# Fitting an antibody Fv to ribosomal protein uS12

How does an antibody grip a surface that mixes basic side chains, scattered acids, exposed backbone and nonpolar patches? Covering a polar group strips away its water, so the binder must offer a suitable partner in return. That is the problem at this site on small ribosomal subunit protein uS12 from Rickettsia bellii.

Target sequence: MPTYNQLVRFKRKSKVRKTKSPALEANPFKSGVCLVVKTVTPKKPNSALRKVATVRLSNKRTVNVYIPGEKHSVKEHDRVLVRGGQVPDLPGVKYHVVLGAYDIAGVKGRKQGRSRYGAPRKQVVATKK

Starting design: VH: EVQLVQSGAEVKKPGSSVKVSCKASGGSFGNHEISWVRQAPGQGLEWMGAIIPIYAFTNYAQKFQGRVTITADESTSTAYMELSSLRSEDTAVYYCARRQLRSEALAYWGQGTLVTVSS VL: NFMLTQPHSVSESPGKTVTISCTRSSGDEELLGYQWYQQRPGSAPTTVIYENNKRPSGVPDRFSGSIDSSSNSASLTISGLKTEDEADYYCQSLVLESDTRIFGGGTKLTVL

A model of the two together, with the target as the first chain:
Amino acid sequence: MPTYNQLVRFKRKSKVRKTKSPALEANPFKSGVCLVVKTVTPKKPNSALRKVATVRLSNKRTVNVYIPGEKHSVKEHDRVLVRGGQVPDLPGVKYHVVLGAYDIAGVKGRKQGRSRYGAPRKQVVATKK
Amino acid sequence: EVQLVQSGAEVKKPGSSVKVSCKASGGSFGNHEISWVRQAPGQGLEWMGAIIPIYAFTNYAQKFQGRVTITADESTSTAYMELSSLRSEDTAVYYCARRQLRSEALAYWGQGTLVTVSS
Amino acid sequence: NFMLTQPHSVSESPGKTVTISCTRSSGDEELLGYQWYQQRPGSAPTTVIYENNKRPSGVPDRFSGSIDSSSNSASLTISGLKTEDEADYYCQSLVLESDTRIFGGGTKLTVL
């Protein structure tokens, strides 16, 4: 996929930067709009396929963002909130989508160690609208 | 099915603060953006700000930055808007409204709360 | 600084067609779609168009929306006007750079 190779090349171009998440411009989050959503192959024998989105952030920078979790049906044009977070198996992916913000399904139930915020125990999620 | 019910009308003096509540029912709460929109008598709609309750992530219109505080309480499924340093120009109906998934439309509106600022 | 401009009022006879414009101020801001709301006196607004040209369930197909990138504008068109269409109409968009929603000034539609 040409887009995946561009992601790797973009990371190499930005290696002169000192921060791990330069596109956030010292904010914990930035909003953005998904341009492309795809499944990518990790670089090492960790065989799990990953979902990645190319996101245009509100500051007009374009970044590749990991979509964590299962059963997320992220689509092009979805509005998302983006946080920093390297993905060890995916070169050039320095960001994560924030679950439960804008168009991304929320976090299930409040349970220890699952997320920064809790969610309803009864898995009432507004993801199929 | 989704319903937003706001607190009742208030009469306030200049220089004071008002806090309007917006209780949501009929769906999940924490992951949906709630906006506050006001309308002065005979005037148009004016967006004040919004919150994503699960993260307490707020964004305010520049005009209200420093005077408005939007909060939410997930345990009661209630959003709040507090406006301080009230003036007569703040007399308006204040609405809460919820974002529609996969749209920037405000699909669900509360009934509105009249706030009157008079001496 | 960013503005959405609507005509203050429009009027037309029953059965005819009216178009309400919504023109953005110039600039580089990226907008995430246009929405249109109908508001009758004493009531909260209701959505009649979202994402430029889509109708919510229950909104008659005589309501339509369009955008014109060459004039930096959106339009609400109501054909086959009925007296119950008499209301205030607001356009709205989201400015991506600031994550802010902006409403137009509103248009009073009179059906004569």

All structures and outcomes here are computed, and only experiments could confirm them. Numbering is sequential along each chain. Binder residues are marked VH or VL, and unmarked residues belong to the target. Each variant is made from the running best, initially the starting design.

## VH L101P

VH L101, in CDR-H3, rests against the target's D103. With proline here, predicted binding comes out about equal to the running best, which stays unchanged. The pose shifts and proline only grazes D103, suggesting that the leucine contact contributes little.

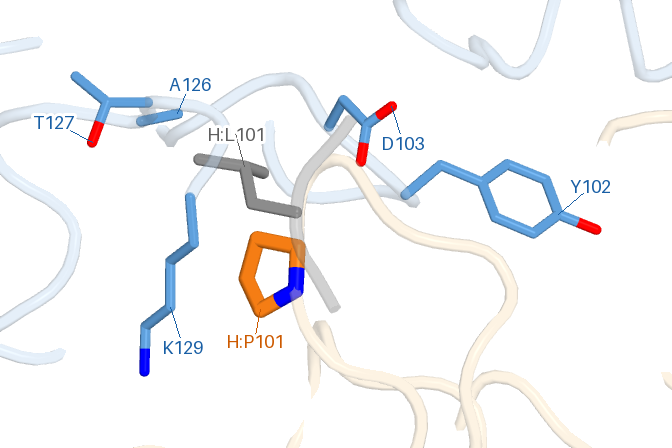
VH L101P, with the old side chain gray, the new one orange, and target residues including Y102 and D103 blue. Only one of the repeated predictions is pictured each time, with dashes for its possible hydrogen bonds; only those that persist from model to model count as bonds in the text.

## VH R99L and VL D28Y

VH R99, in CDR-H3, forms a salt bridge with D103 and touches Y102, close to the like charge of R79. VL D28, in CDR-L1, hydrogen-bonds to K60 through its backbone. If they become leucine and tyrosine, the complex is predicted to be less stable, and neither swap is kept. No reliable pose emerges. Leucine cannot form the salt bridge, but either swap could be responsible.

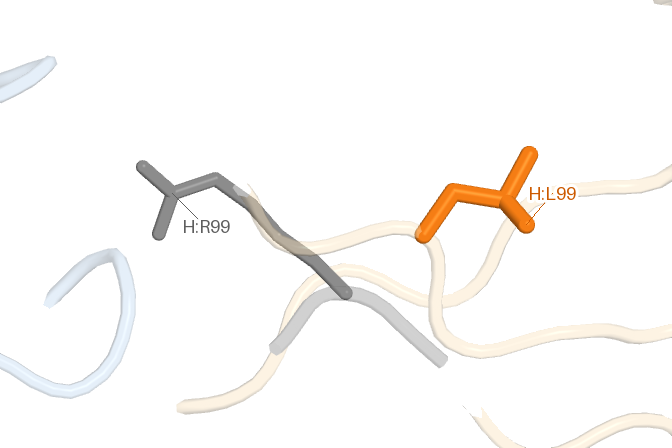
VH R99L, with the old binder overlaid on the new pose and no target residue near enough to draw.

## VL E97H

VL E97, in CDR-L3, makes a salt bridge with K60. For the binder carrying histidine, modelled association is on par with the running best, so glutamate stays. Histidine still touches K60 without the bridge. The shifted pose adds contacts, including VH Y55 with F29, that may compensate.

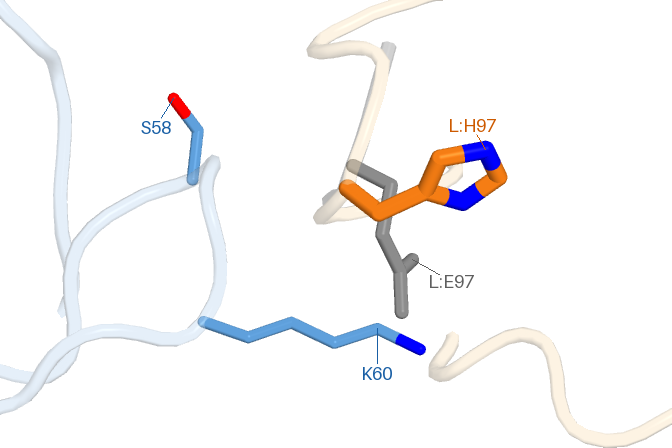
VL E97H beside target S58 and K60.

## VH R102H

VH R102, in CDR-H3, pairs with D78, hydrogen-bonds to the S73 backbone and lies against D103 and the positive K75. Swapping in histidine gives an equivalent prediction, and the running best stands. In a shifted pose, histidine hydrogen-bonds to D78 and retains this position's backbone bond to D103. Less repulsion from K75 may offset the lost salt bridge.

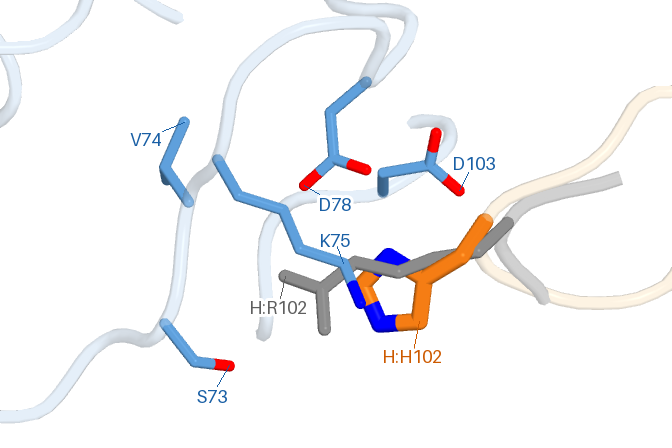
VH R102H among target S73, K75, D78 and D103.

## VH R99Q

Glutamine replaces the arginine that pairs with D103 and touches Y102, keeping polarity but removing charge. This variant is expected to bind far less tightly than the running best and is dropped. Its pose is too uncertain to interpret. Since the swap stands alone, we can infer that arginine's charge or reach matters despite nearby R79.

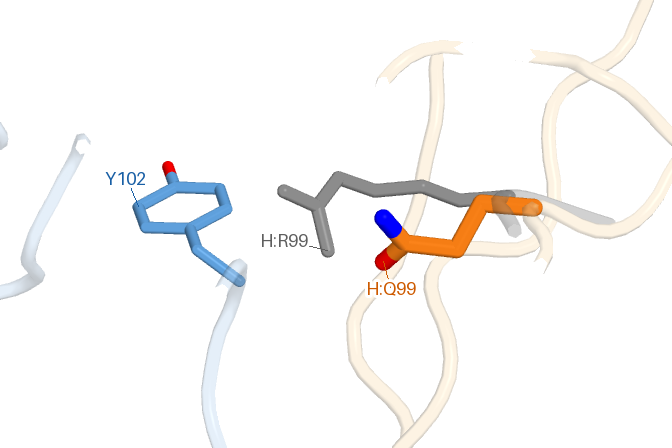
VH R99Q and target Y102, with the old binder overlaid on the new pose.

## VH N31Q and VL L96F

VH N31, in CDR-H1, touches G100, while VL L96, in CDR-L3, meets V33 and S58. I'd call the change to glutamine and phenylalanine a predicted winner by a wide margin, and it becomes the running best.

The pose shifts, glutamine keeps the G100 contact, and the ring spreads across G32, V33, R56, L57 and S58. Broader packing is a tempting explanation, but this variant cannot separate the two swaps.

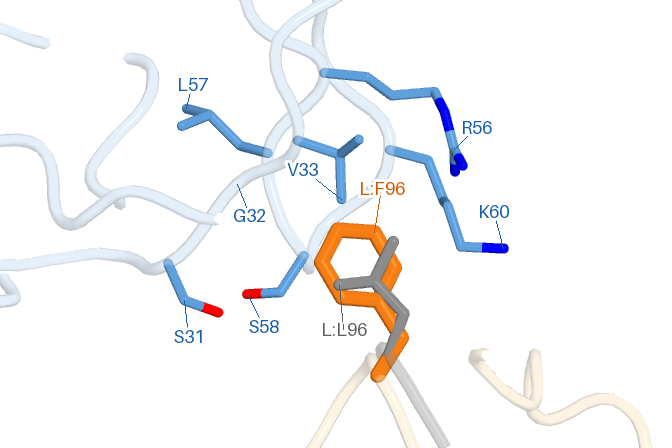
VL L96F with target G32, V33, R56, L57 and S58.

## VH Y55F and VL L94I

VH Y55, in CDR-H2, touches V98 and hydrogen-bonds to the L99 backbone. VL L94, in CDR-L3, leans on R79. With phenylalanine and isoleucine, computed binding comes out weaker, and both are discarded.

Phenylalanine loses the hydrogen bond, though it reaches further residues, including R114 and Y117. Isoleucine hardly meets R79, and VH E104 also loses its packing there. Looser contact around R79 could explain the decline, but neither swap is isolated.

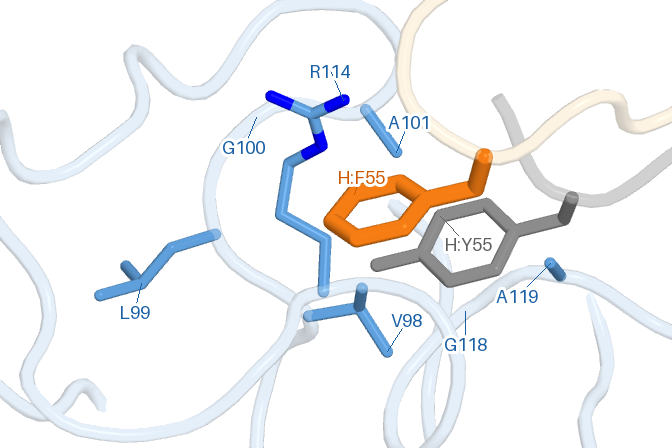
VH Y55F near target V98, L99, G100 and R114.

## VH Y55Q

The same tyrosine, touching V98 and bonded to the L99 backbone, now becomes glutamine. Assuming this swap, the modelled complex is more stable, making it the running best.

Glutamine gives up the hydrogen bond and lies against F29, L81 and V98. Meanwhile, VH Q31 gains a backbone-to-backbone bond with Y102. A slimmer, flexible side chain may let the neighboring loops settle more favorably.

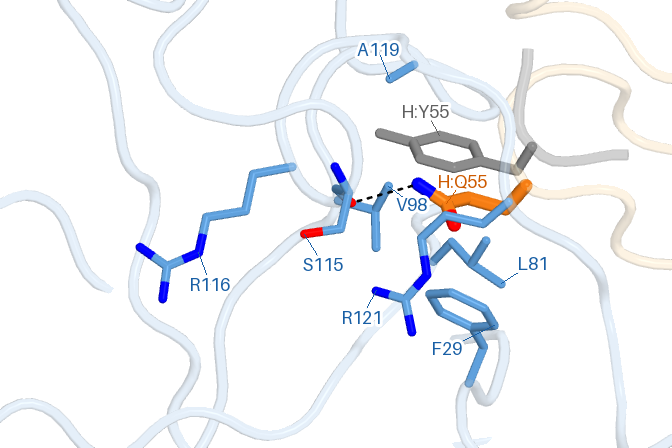
VH Y55Q with target residues including F29, L81 and V98.

## VH A56G and VL F96L

VH A56, in CDR-H2, has no lasting target contact, whereas VL F96 covers the patch around V33 and R56. For the binder carrying glycine and leucine, predicted association is strongly disfavored, so the running best holds.

The pose moves, leucine meets S58 and R79, and VH Q31 loses its contacts with G100 and A101 and its backbone bond to Y102. A looser loop, reduced packing or both may be responsible.

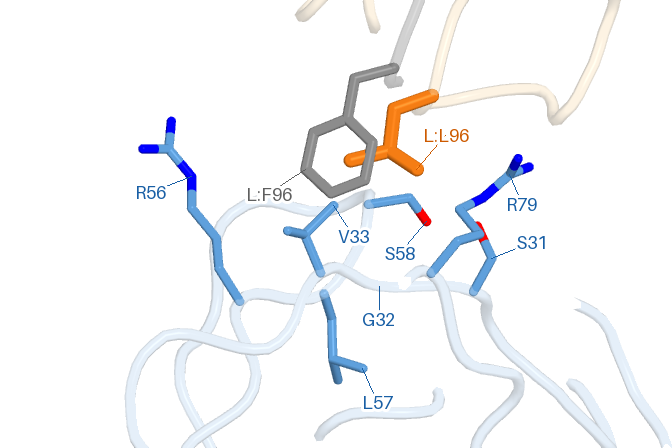
VL F96L with target V33, R56, S58 and R79.

## VH I52F

VH I52, in CDR-H2, sits against A101 and Y102. Compared with the running best, phenylalanine here is predicted to bind worse and is not kept. The ring touches the same residues, but VH Q31 loses its packing and its backbone bond to Y102. The added bulk may disturb that neighboring fit.

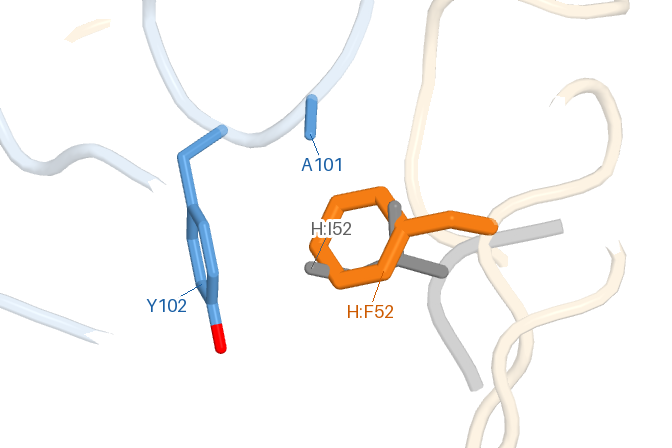
VH I52F beside target A101 and Y102.

## VH I54G

VH I54, also in CDR-H2, contacts G100 and A101. The glycine variant is expected to bind slightly more tightly and becomes the running best. Glycine makes no persistent contact, while VH L101 gains one with D103. Removing bulk may ease the fit, although the contacts do not clearly explain this small gain.

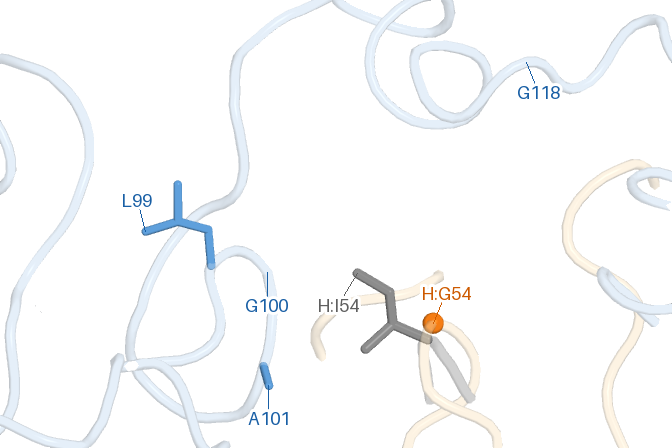
VH I54G near target L99, G100, A101 and G118.

## VL L32D

VL L32, in CDR-L1, now lies against R79. I'd call aspartate here a predicted loser for binding, so leucine stays. Despite its opposite charge, aspartate forms no steady contact with R79. VL E30 also loses its bridges to R56 and K60, and VL L94 its R79 contact. Leucine probably helps seat these loops.

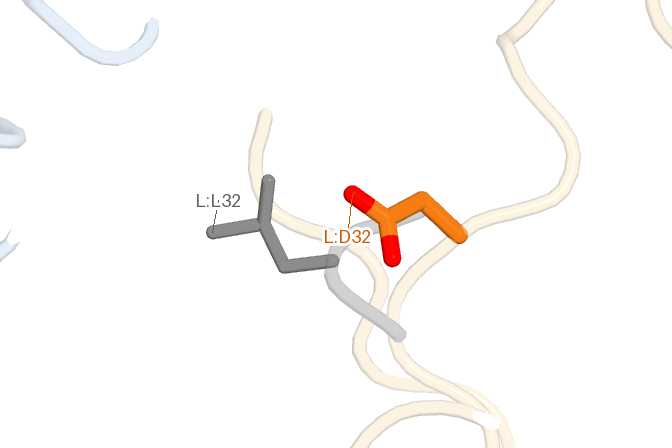
VL L32D, with the old binder overlaid on the new pose and no target residue within drawing range.

## VH Q55F and VL F96L

VH Q55 meets F29, L81 and V98, and VL F96 spans the V33 patch. With phenylalanine at the first and leucine at the second, predicted binding comes out about equal, and neither swap is adopted. The new ring adds G100 and A101, while leucine retains only S58. The effects might cancel, or both might be small.

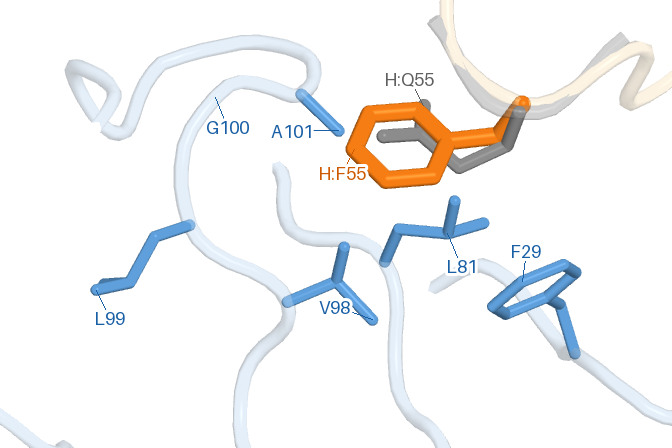
VH Q55F among target F29, L81, V98, G100 and A101.

## VL F96L

Here the only swap replaces the ring covering G32, V33 and R56 through S58. With leucine, the complex is predicted to be about as stable as before, and phenylalanine stays. Leucine again touches only S58, so the broad ring contact seems dispensable in this background. That cautions against attributing the earlier large changes to this position alone.

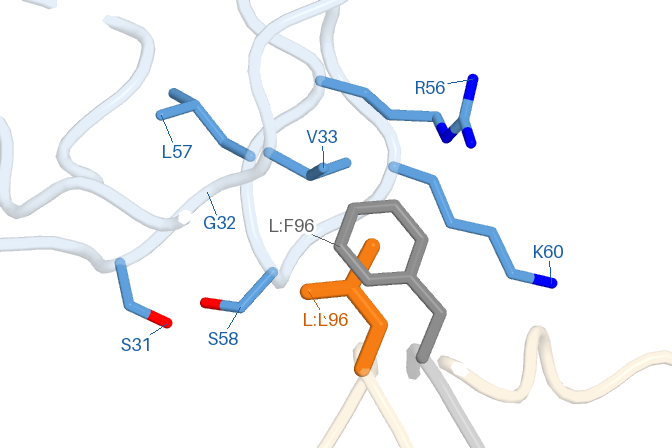
VL F96L with target G32, V33, R56, S58 and K60.

## VH Q31N and VH L101P

VH Q31 touches G100 and A101 and hydrogen-bonds to the Y102 backbone, while VH L101 meets D103. For the binder carrying asparagine and proline, computed association is disfavored, and the running best remains.

Asparagine preserves glutamine's contacts, and proline just brushes D103. Elsewhere, VH Q55 leaves F29 and L81, and VH F57 leaves F29. That lost nonpolar contact may be the cost, though it cannot be assigned to either swap.

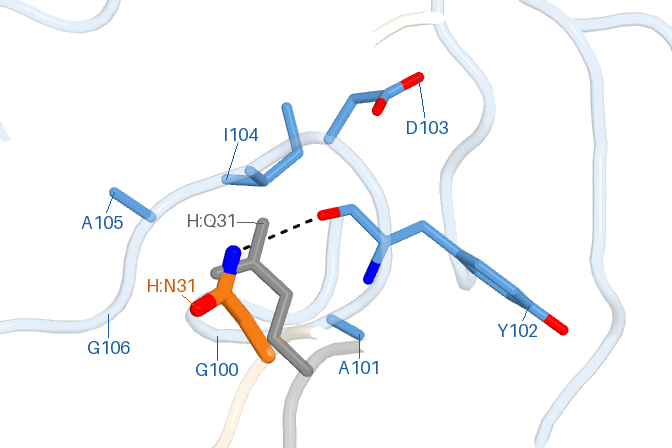
VH Q31N beside the target loop from G100 to G106.

## What this target wants

The overall best carries VH N31Q, I54G and Y55Q with VL L96F. It is predicted to bind far better than the start, with a confidently modelled interface.

Final design: VH: EVQLVQSGAEVKKPGSSVKVSCKASGGSFGQHEISWVRQAPGQGLEWMGAIIPGQAFTNYAQKFQGRVTITADESTSTAYMELSSLRSEDTAVYYCARRQLRSEALAYWGQGTLVTVSS VL: NFMLTQPHSVSESPGKTVTISCTRSSGDEELLGYQWYQQRPGSAPTTVIYENNKRPSGVPDRFSGSIDSSSNSASLTISGLKTEDEADYYCQSLVFESDTRIFGGGTKLTVL

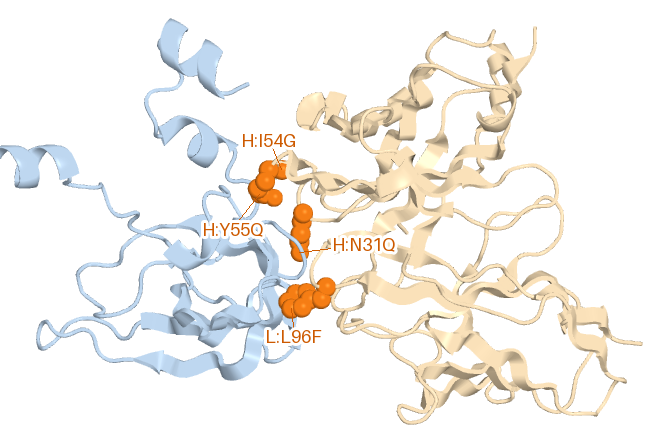
The final complex, with the target pale blue, the binder pale orange and side chains that differ from the start as orange spheres.

The predictions favor arginine at VH 99, facing D103. Other charge pairs surround it: VH R102 meets D78, VH E104 and VL D99 meet R79, VL E30 meets R56 and K60, and VL E97 meets K60. These are not all essential, since VH 102 and VL 97 each tolerate histidine.

Along the target's G100 to Y102 loop, the favored arrangement has VH Q31 bonding to backbone, isoleucine at VH 52 and, by a slight margin, glycine at VH 54. The F29 and L81 patch takes VH F57 together with VH Q55, which is preferred over tyrosine. Leucines at VL 32 and VL 94 lie against R79, while VL 96 accepts phenylalanine or leucine in the final background.

The predictions argue against removing the VH 99 arginine, enlarging VH 52 to phenylalanine, or putting aspartate at VL 32 merely because a positive charge is near. They also favor judging each swap by the whole interface, since a side chain that touches more of the target need not improve modelled binding.